# Stepwise replacements in a minibinder against *Comamonas* glyoxalase

The target is glyoxalase from *Comamonas*.

Target sequence: MLSHILLGTNNLEASRQFYDAVLGILGAPSASHIQVNGFERHVWDHDGTRLMIATPRDGQPCTHYNGFTLGFKTTSIEQLHRALDAALAHGGVAIEDPAGWRKAPGNDRYLAYVRDPAGHKLCLMFREIWAQPALAGTTA

Starting binder sequence: ESEEERNERMRRKLRKIIRFLKSLIREHENALRKARPGSKKARALKRFLRSARASLRASQRQLAGL

Modelled complex:
């Protein structure tokens, strides 16, 4: 479905350190640094999707908006907490309800919410169906 | 799966996470004791501990309610 996501930041290096640490726990390689027409970007390619960060092209301060959430898959609750630890060590802020199980029939989820250094809301999520390769490979 | 079977499965999940969170908290408490007071590292450890302790309490309450 998605090709890529580009997130704005007012501090490119702080955001790069955050995403290198968090996405590294999630199995992504370290960022590629590219420069396009004088604009710097950091890029992570993982699991068929591209995440990018950059300062805003119009030169105005980056904003974030209420109601935005970007969800990241984790392979286990242990990986989720390691990613959350990395987030909090690199300028992230834990928000909303604490990390924990959310019950739903056939859809139990373990999740945590964190803001990145630019203020974007992220969700780290684990679903048991993702740990069952036969189901995850055929229905996702 | 009956409701009681689902609850027992959730109890096992919660007990596992409670053990994990207790271990994780202890690890970070040890790191905080070694960190220089007021440092960036100490502040980050305190933020993590606040979050992890809240997760632990929430998981314990959820288990008690099953």
């Amino acid at each position: 479905m998605l090709s890529h996501i580009l997130l704005g930041t007012n501090n490119l290096e702080a955001s790069r350190q955050f995403y290198d640490a968090v996405l590294g726990i999630l199995g992504a390689p370290s960022a590629s640094h590219i420069q396009v027409n004088g604009f710097e970007r950091h890029v992570w390619d993982h699991d068929g999707t591209r995440l990018m960060i950059a300062t805003p092209r119009d030169g105005q301060p980056c904003t974030h908006y209420n109601g935005f959430t970007l969800g990241f898959k984790t392979t286990s609750i242990e990986q989720l907490h390691r990613a959350l630890d990395a987030a909090l060590a690199h300028g992230g802020v834990a928000i909303e309800d604490p990390a924990g199980w959310r019950k739903a029939p056939g859809n139990d989820r373990y999740l945590a919410y964190v803001r990145d250094p630019a203020g974007h809301k992220l969700c780290l999520m684990f679903r048991e169906i993702w740990a069952q390769p036969a189901l995850a490979g055929t229905t996702a | 799966e009956s409701e009681e079977e689902r609850n027992e499965r959730m109890r096992r999940k919660l007990r596992k996470i409670i053990r994990f969170l207790k271990s994780l908290i202890r690890e970070h408490e040890n790191a905080l004791r070694k960190a220089r007071p007021g440092s960036k590292k100490a502040r980050a450890l305190k933020r993590f501990l606040r979050s992890a302790r809240a997760s632990l309490r929430a998981s314990q309450r959820q288990l008690a309610g099953l």

No measurements enter this account; all structures and outcomes are predictions.

## 1. R47K

Binder Arg47, in helix 2, hydrogen-bonds to the backbone of target Leu88. Were the binder to take on R47K, the predicted result would be improved binding, and the variant becomes the current lead. Lys47 keeps that bond and adds one to the backbone of target Gly92, while binder Ala44 settles against target Ala89. The shorter side chain may place its positive charge better among these backbone carbonyls.

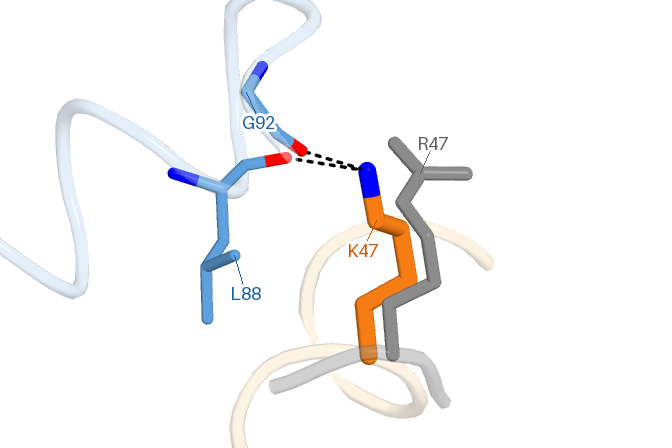
R47K beside target Leu88 and Gly92, with the old side chain gray, the new one orange and target residues blue. Dashes in these pictures mark polar contacts in a single prediction; the text follows the consensus of the predictions, so the two can differ.

## 2. G65A

Binder Gly65, at the end of helix 2, makes no lasting contact with the target. In the presence of G65A, predicted binding appears unaffected, and the current lead stands. Ala65 is equally unengaged. Alanine generally suits a helix better than glycine, but that probably matters little so near the terminus.

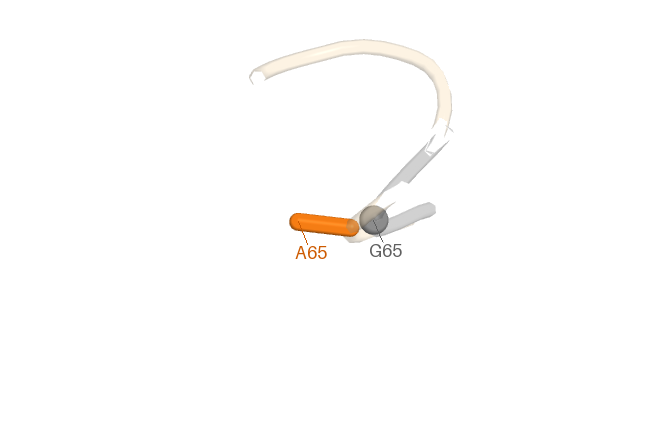
G65A, with no target residue near enough to be drawn.

## 3. K16E

This step reverses the charge of binder Lys16, a helix 1 residue with no stable partner on the target. The variant is predicted to bind about as strongly as the current lead and is not adopted. Glu16 also finds no partner. Elsewhere, binder Leu14 meets target Trp101, while binder His28 and Ala44 release target Asp85 and Ala89, with no evident net effect.

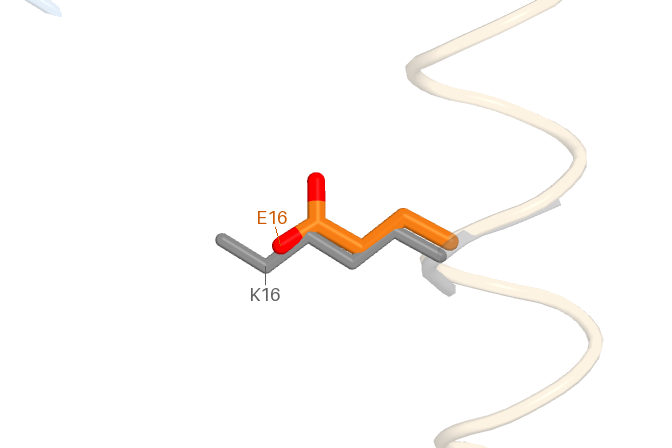
K16E, with no target residue within drawing range.

## 4. S55Y

Binder Ser55, in helix 2, rests against target Ala99, a loop residue, and hydrogen-bonds to its backbone. The computed verdict on S55Y is strongly detrimental, so serine stays. The variant cannot be placed reliably on the target, leaving its contacts unknown. A plausible explanation is that the aromatic ring cannot fit where serine approaches the loop.

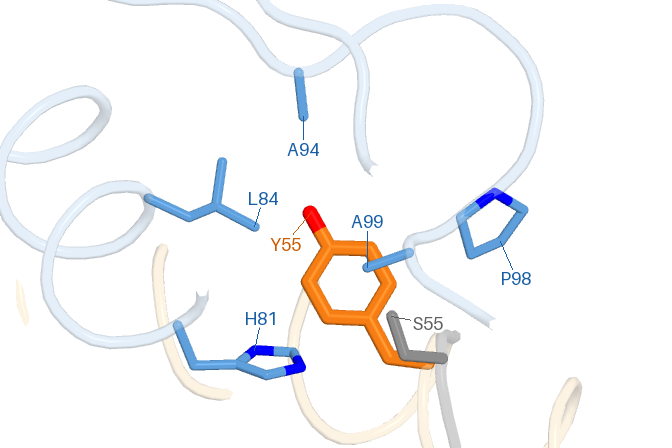
S55Y among target His81, Leu84, Ala94, Pro98 and Ala99.

## 5. L21E

Binder Leu21, in helix 1, lies against target His81. The predicted effect of L21E is a severe impairment, and leucine is retained. Glu21 trades the His81 contact for a hydrogen bond to target Tyr110. That bond probably cannot repay the lost packing and the cost of drawing a carboxylate out of water.

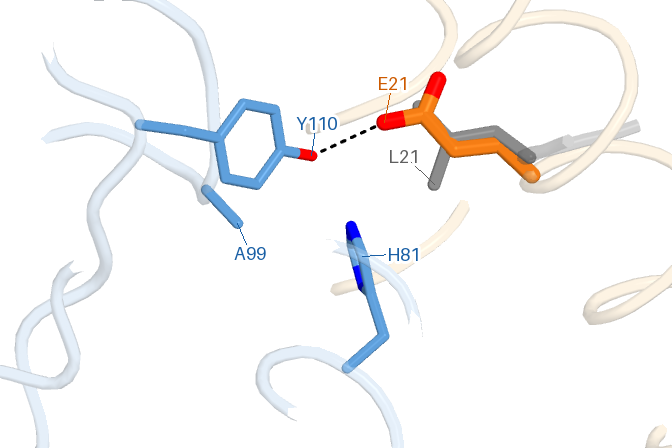
L21E with target His81, Ala99 and Tyr110.

## 6. S55D

This replacement puts an acid in place of binder Ser55, which touches target Ala99 and bonds to its backbone. With S55D, the expected result would be weaker binding, so the current lead is unchanged. Asp55 preserves both interactions. Contact with target Pro98 passes from binder Ala54 to Ala58, and binder Lys13 stops packing against target Glu128. The larger, charged group may be harder to bury and may nudge the helix along the loop.

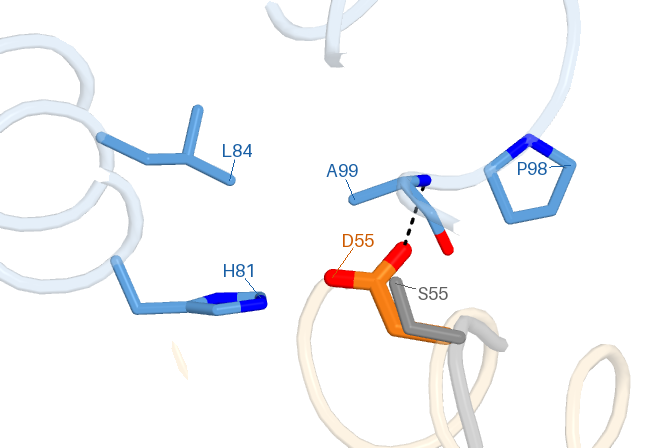
S55D among target His81, Leu84, Pro98 and Ala99.

## 7. S55R

Here a long, basic side chain replaces binder Ser55, the hydrogen-bond partner of target Ala99. In the presence of S55R, modelled binding appears greatly diminished, and the replacement is dropped. No dependable arrangement of the complex emerges. As with tyrosine, excess bulk is a likely cause, although there are no contacts to confirm it.

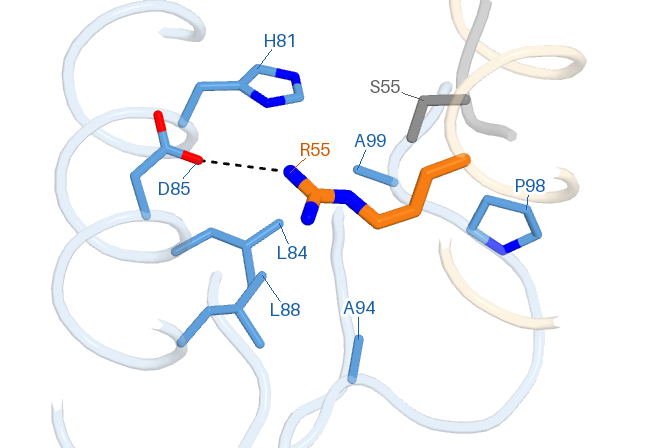
S55R with nearby target residues, including His81, Asp85, Leu88 and Ala99.

## 8. L21Q

A neutral amide replaces binder Leu21, which packs against target His81. This binder is predicted to bind more weakly than the current lead and is set aside. Gln21, like glutamate, leaves His81 to bond with target Tyr110. Binder Asn7 and Met10 also lose target Lys103, and Met10 loses target Asp108. The milder penalty suggests that charge explains part of the glutamate result, while either polar residue sacrifices useful nonpolar packing.

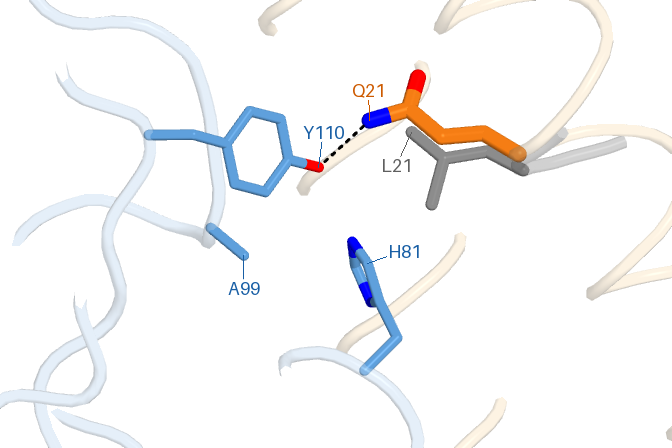
L21Q with target His81, Ala99 and Tyr110.

## 9. S55I

This step exchanges binder Ser55, bonded to the backbone of target Ala99, for a branched hydrophobic residue. The prediction for S55I is highly unfavorable, and serine remains. Ile55 touches target His81, Pro98 and Ala99, but the hydrogen bond is gone. Binder Ala58 takes over from Ala54 at Pro98, and binder Ala44 leaves target Ala89. Broader contact apparently cannot substitute for a small hydrogen-bonding group.

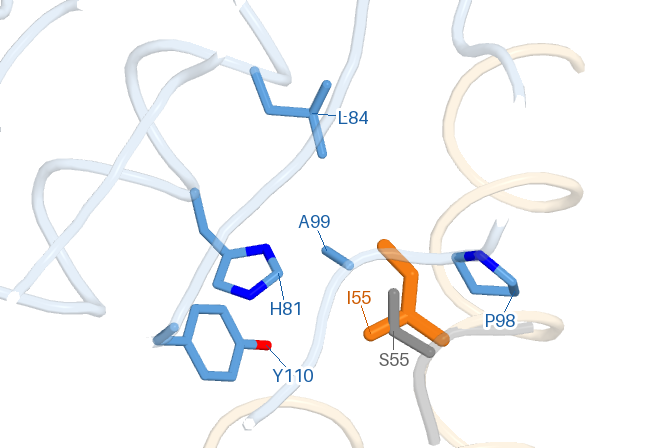
S55I among target His81, Leu84, Pro98, Ala99 and Tyr110.

## 10. F20Y

Binder Phe20, in helix 1, lies across target Glu78 and His81. F20Y is predicted to make little difference and is not carried forward. Tyr20 keeps both contacts, suggesting that the ring matters and the hydroxyl adds little. Binder Arg9 gains a salt bridge to target Asp108, while binder Lys13 loses its packing against target Glu128.

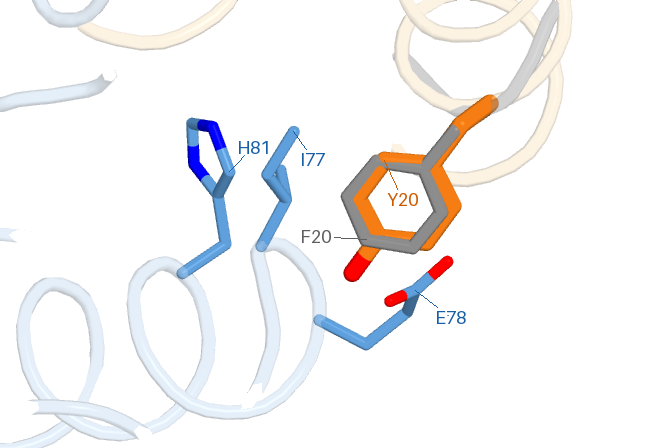
F20Y beside target Ile77, Glu78 and His81.

## 11. L14V

Binder Leu14, in helix 1, only grazes target Trp101. Were the binder to carry L14V, essentially no change in binding would be expected, so leucine stays. Val14 is just as marginal a contact, which may explain the tolerance. Binder Gln62 gains a bond to the Trp101 backbone, and binder Lys13 no longer packs against target Glu128.

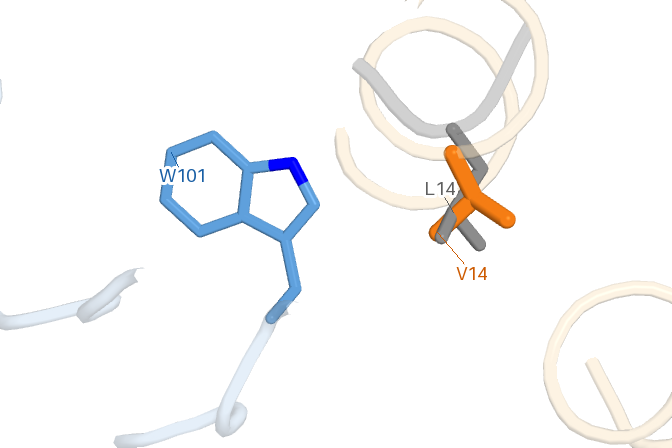
L14V beside target Trp101.

## 12. K47F

Binder Lys47 hydrogen-bonds to the backbone at target Leu88 and Gly92. With K47F present, predicted binding appears sharply reduced, and lysine is kept. Phe47 merely brushes Leu88, and binder Asn7 and Met10 lose target Lys103. The ring offers neither a charge nor a hydrogen-bond donor, which probably makes it a poor match for the end of this target helix.

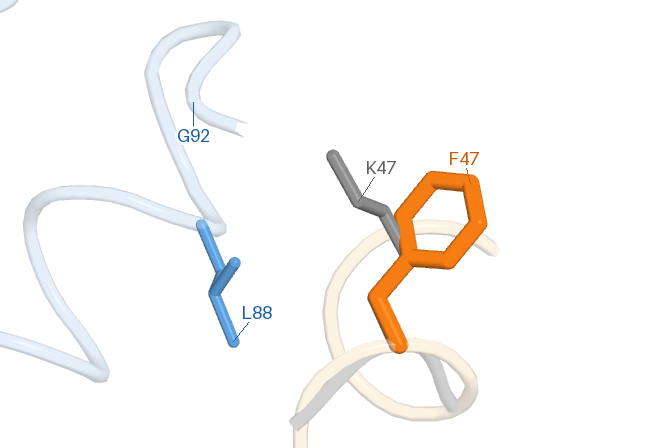
K47F beside target Leu88 and Gly92.

## 13. K13N

Binder Lys13, in helix 1, lies against target Trp101 and Glu128 and forms salt bridges with target Asp108 and Glu128. The K13N variant is predicted to bind far more weakly than the current lead and is discarded. Asn13 manages only a hydrogen bond to Glu128. Binder Arg6 and Arg9 pick up the two acids, but binder Asn7, Leu24 and Lys47 each lose an interaction. Neighboring charges apparently cannot stand in for a long cation at this position.

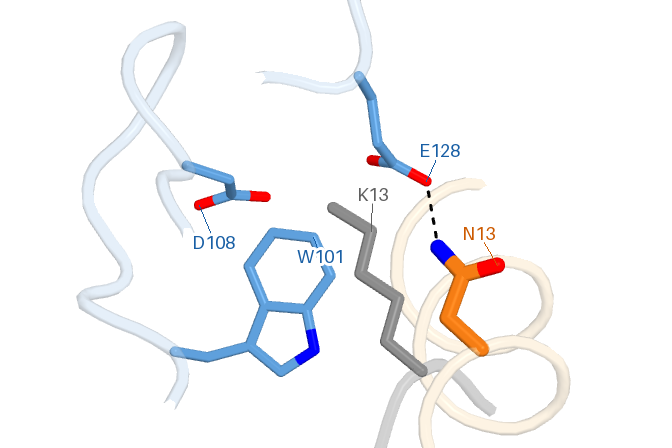
K13N with target Trp101, Asp108 and Glu128.

## 14. A58L

Binder Ala58, in helix 2, makes only glancing contact with target Pro98. A58L is computed to be inconsequential, and alanine is retained. Leu58 packs against Pro98, and binder Gln62 bonds to the backbone of target Trp101. These gains may be offset in helix 1, where binder Asn7 loses target Lys103 and binder Met10 loses target Lys103 and Asp108.

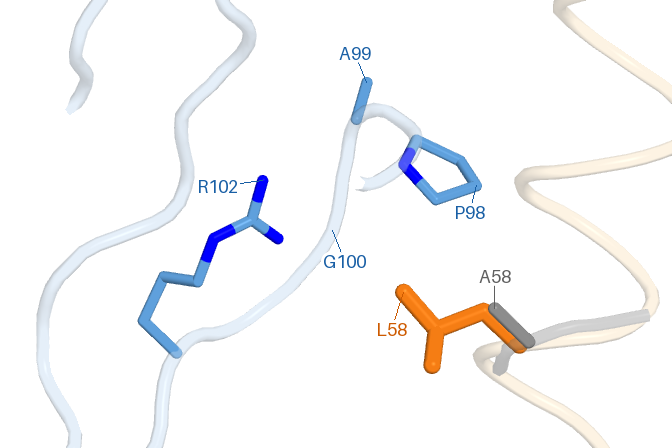
A58L beside target Pro98, Ala99, Gly100 and Arg102.

## 15. K13V

A short nonpolar residue replaces binder Lys13, which rests on target Trp101 and pairs with target Asp108 and Glu128. The expected consequence of K13V is a large impairment, so lysine stays. Val13 still touches Trp101 but reaches neither acid. Binder Arg9 and Gln62 gain contacts, while Met10 and Ala44 lose some. Together with the asparagine result, this points to the salt bridges as the main contribution of position 13.

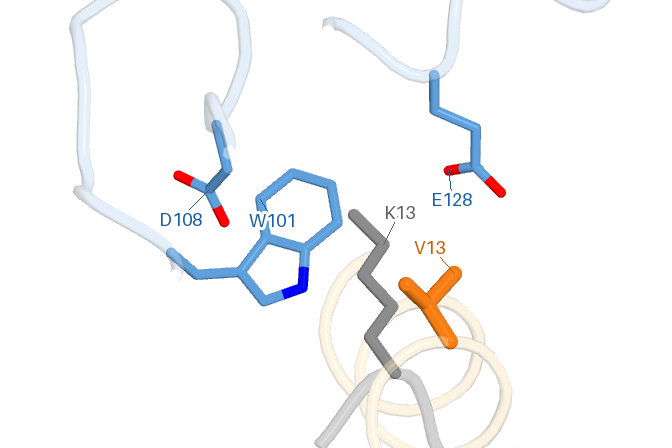
K13V with target Trp101, Asp108 and Glu128.

## 16. F48M

Binder Phe48, in helix 2, sits against target Asp85 in the current lead. Were the binder to take on F48M, the predicted result would be a large improvement in binding, and this variant, which retains R47K, becomes the current lead. Met48 keeps the Asp85 contact. Binder Glu27 gains a salt bridge to target Arg82, while binder Lys47 loses both backbone bonds. Flexible methionine may let the helices settle more comfortably than a rigid ring does, although the contacts do not explain the size of the gain.

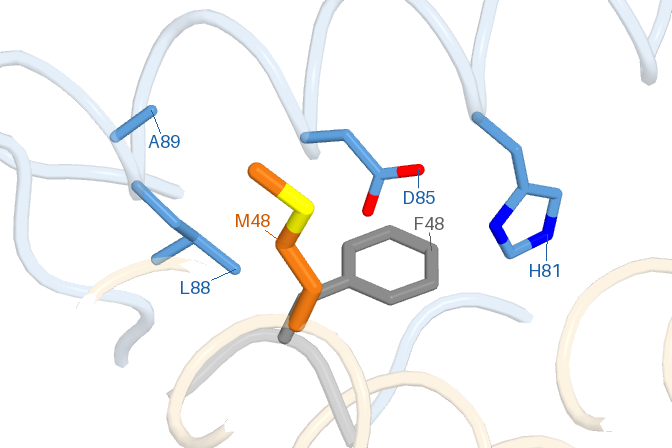
F48M among target His81, Asp85, Leu88 and Ala89.

## 17. K13R

Another basic residue replaces binder Lys13 at its contacts with target Trp101, Asp108 and Glu128. In the presence of K13R, modelled binding appears unchanged, and the current lead keeps lysine. Arg13 reproduces the packing and both salt bridges, consistent with a need for reach and positive charge. Binder Lys47 regains its backbone bonds, and binder Met10 loses target Lys103.

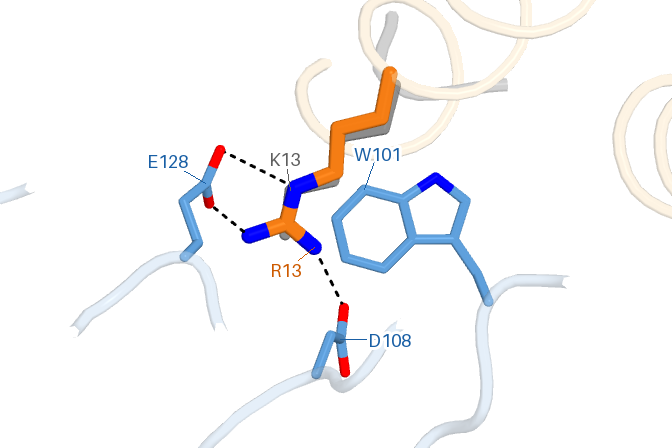
K13R with target Trp101, Asp108 and Glu128.

## 18. S55L

In the current lead, binder Ser55 engages the target through its hydrogen bond to the Ala99 backbone. The S55L variant is expected to bind much more weakly and is not kept. Leu55 lacks that bond and presses against target His81, Pro98 and Ala99, while contact with target Leu88 shifts from binder Lys47 to Met48. As with isoleucine, crowding and the missing bond probably outweigh the added packing.

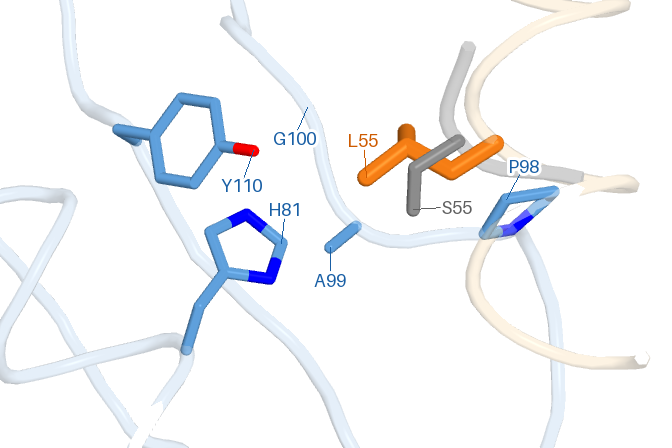
S55L among target His81, Pro98, Ala99, Gly100 and Tyr110.

## 19. A58Q

A longer polar residue replaces binder Ala58, which scarcely reaches target Pro98. The predicted effect of A58Q is roughly neutral, and the current lead stands. Gln58 lies against Pro98 and bonds to its backbone, and binder Gln62 bonds to the backbone of target Trp101. These bonds may simply replace ones otherwise made with water.

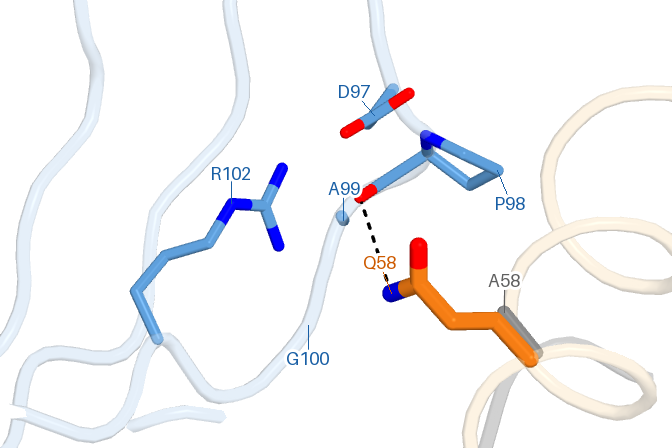
A58Q beside target Asp97, Pro98, Ala99, Gly100 and Arg102.

## Final design and target preferences

The best design carries R47K and F48M and is predicted to bind far more strongly than the starting binder, with a confidently modelled interface.

Final binder sequence: ESEEERNERMRRKLRKIIRFLKSLIREHENALRKARPGSKKARALKKMLRSARASLRASQRQLAGL

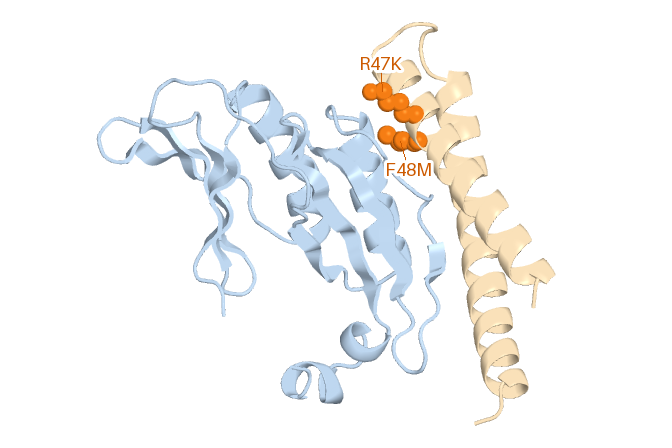
The final complex, with the target pale blue, the binder pale orange and the side chains that differ from the start as orange spheres.

On binder helix 1, the predictions favor a long cation at position 13, lysine or arginine, lying against target Trp101 and pairing with target Asp108 and Glu128. They favor nonpolar leucine over glutamine or glutamate at position 21, against target His81, and accept phenylalanine or tyrosine at position 20. Binder Met10, Ile17 and Leu24 add packing, and binder Glu27 and His28 pair with target Arg82 and Asp85, although none of these positions is varied here.

On helix 2, the predictions favor a small hydrogen-bonding residue at position 55, where serine meets the backbone of target Ala99. Methionine is strongly preferred to phenylalanine at position 48, against target Asp85. At position 47, near target Leu88, lysine is preferred to arginine.

The changes to avoid, on these predictions, are bulk or charge at position 55, polarity at 21, short neutral residues at 13 and phenylalanine at 47. Binder positions 14, 16, 58 and 65 tolerate the replacements tried without benefit, and added contacts alone are a poor guide to stronger predicted binding.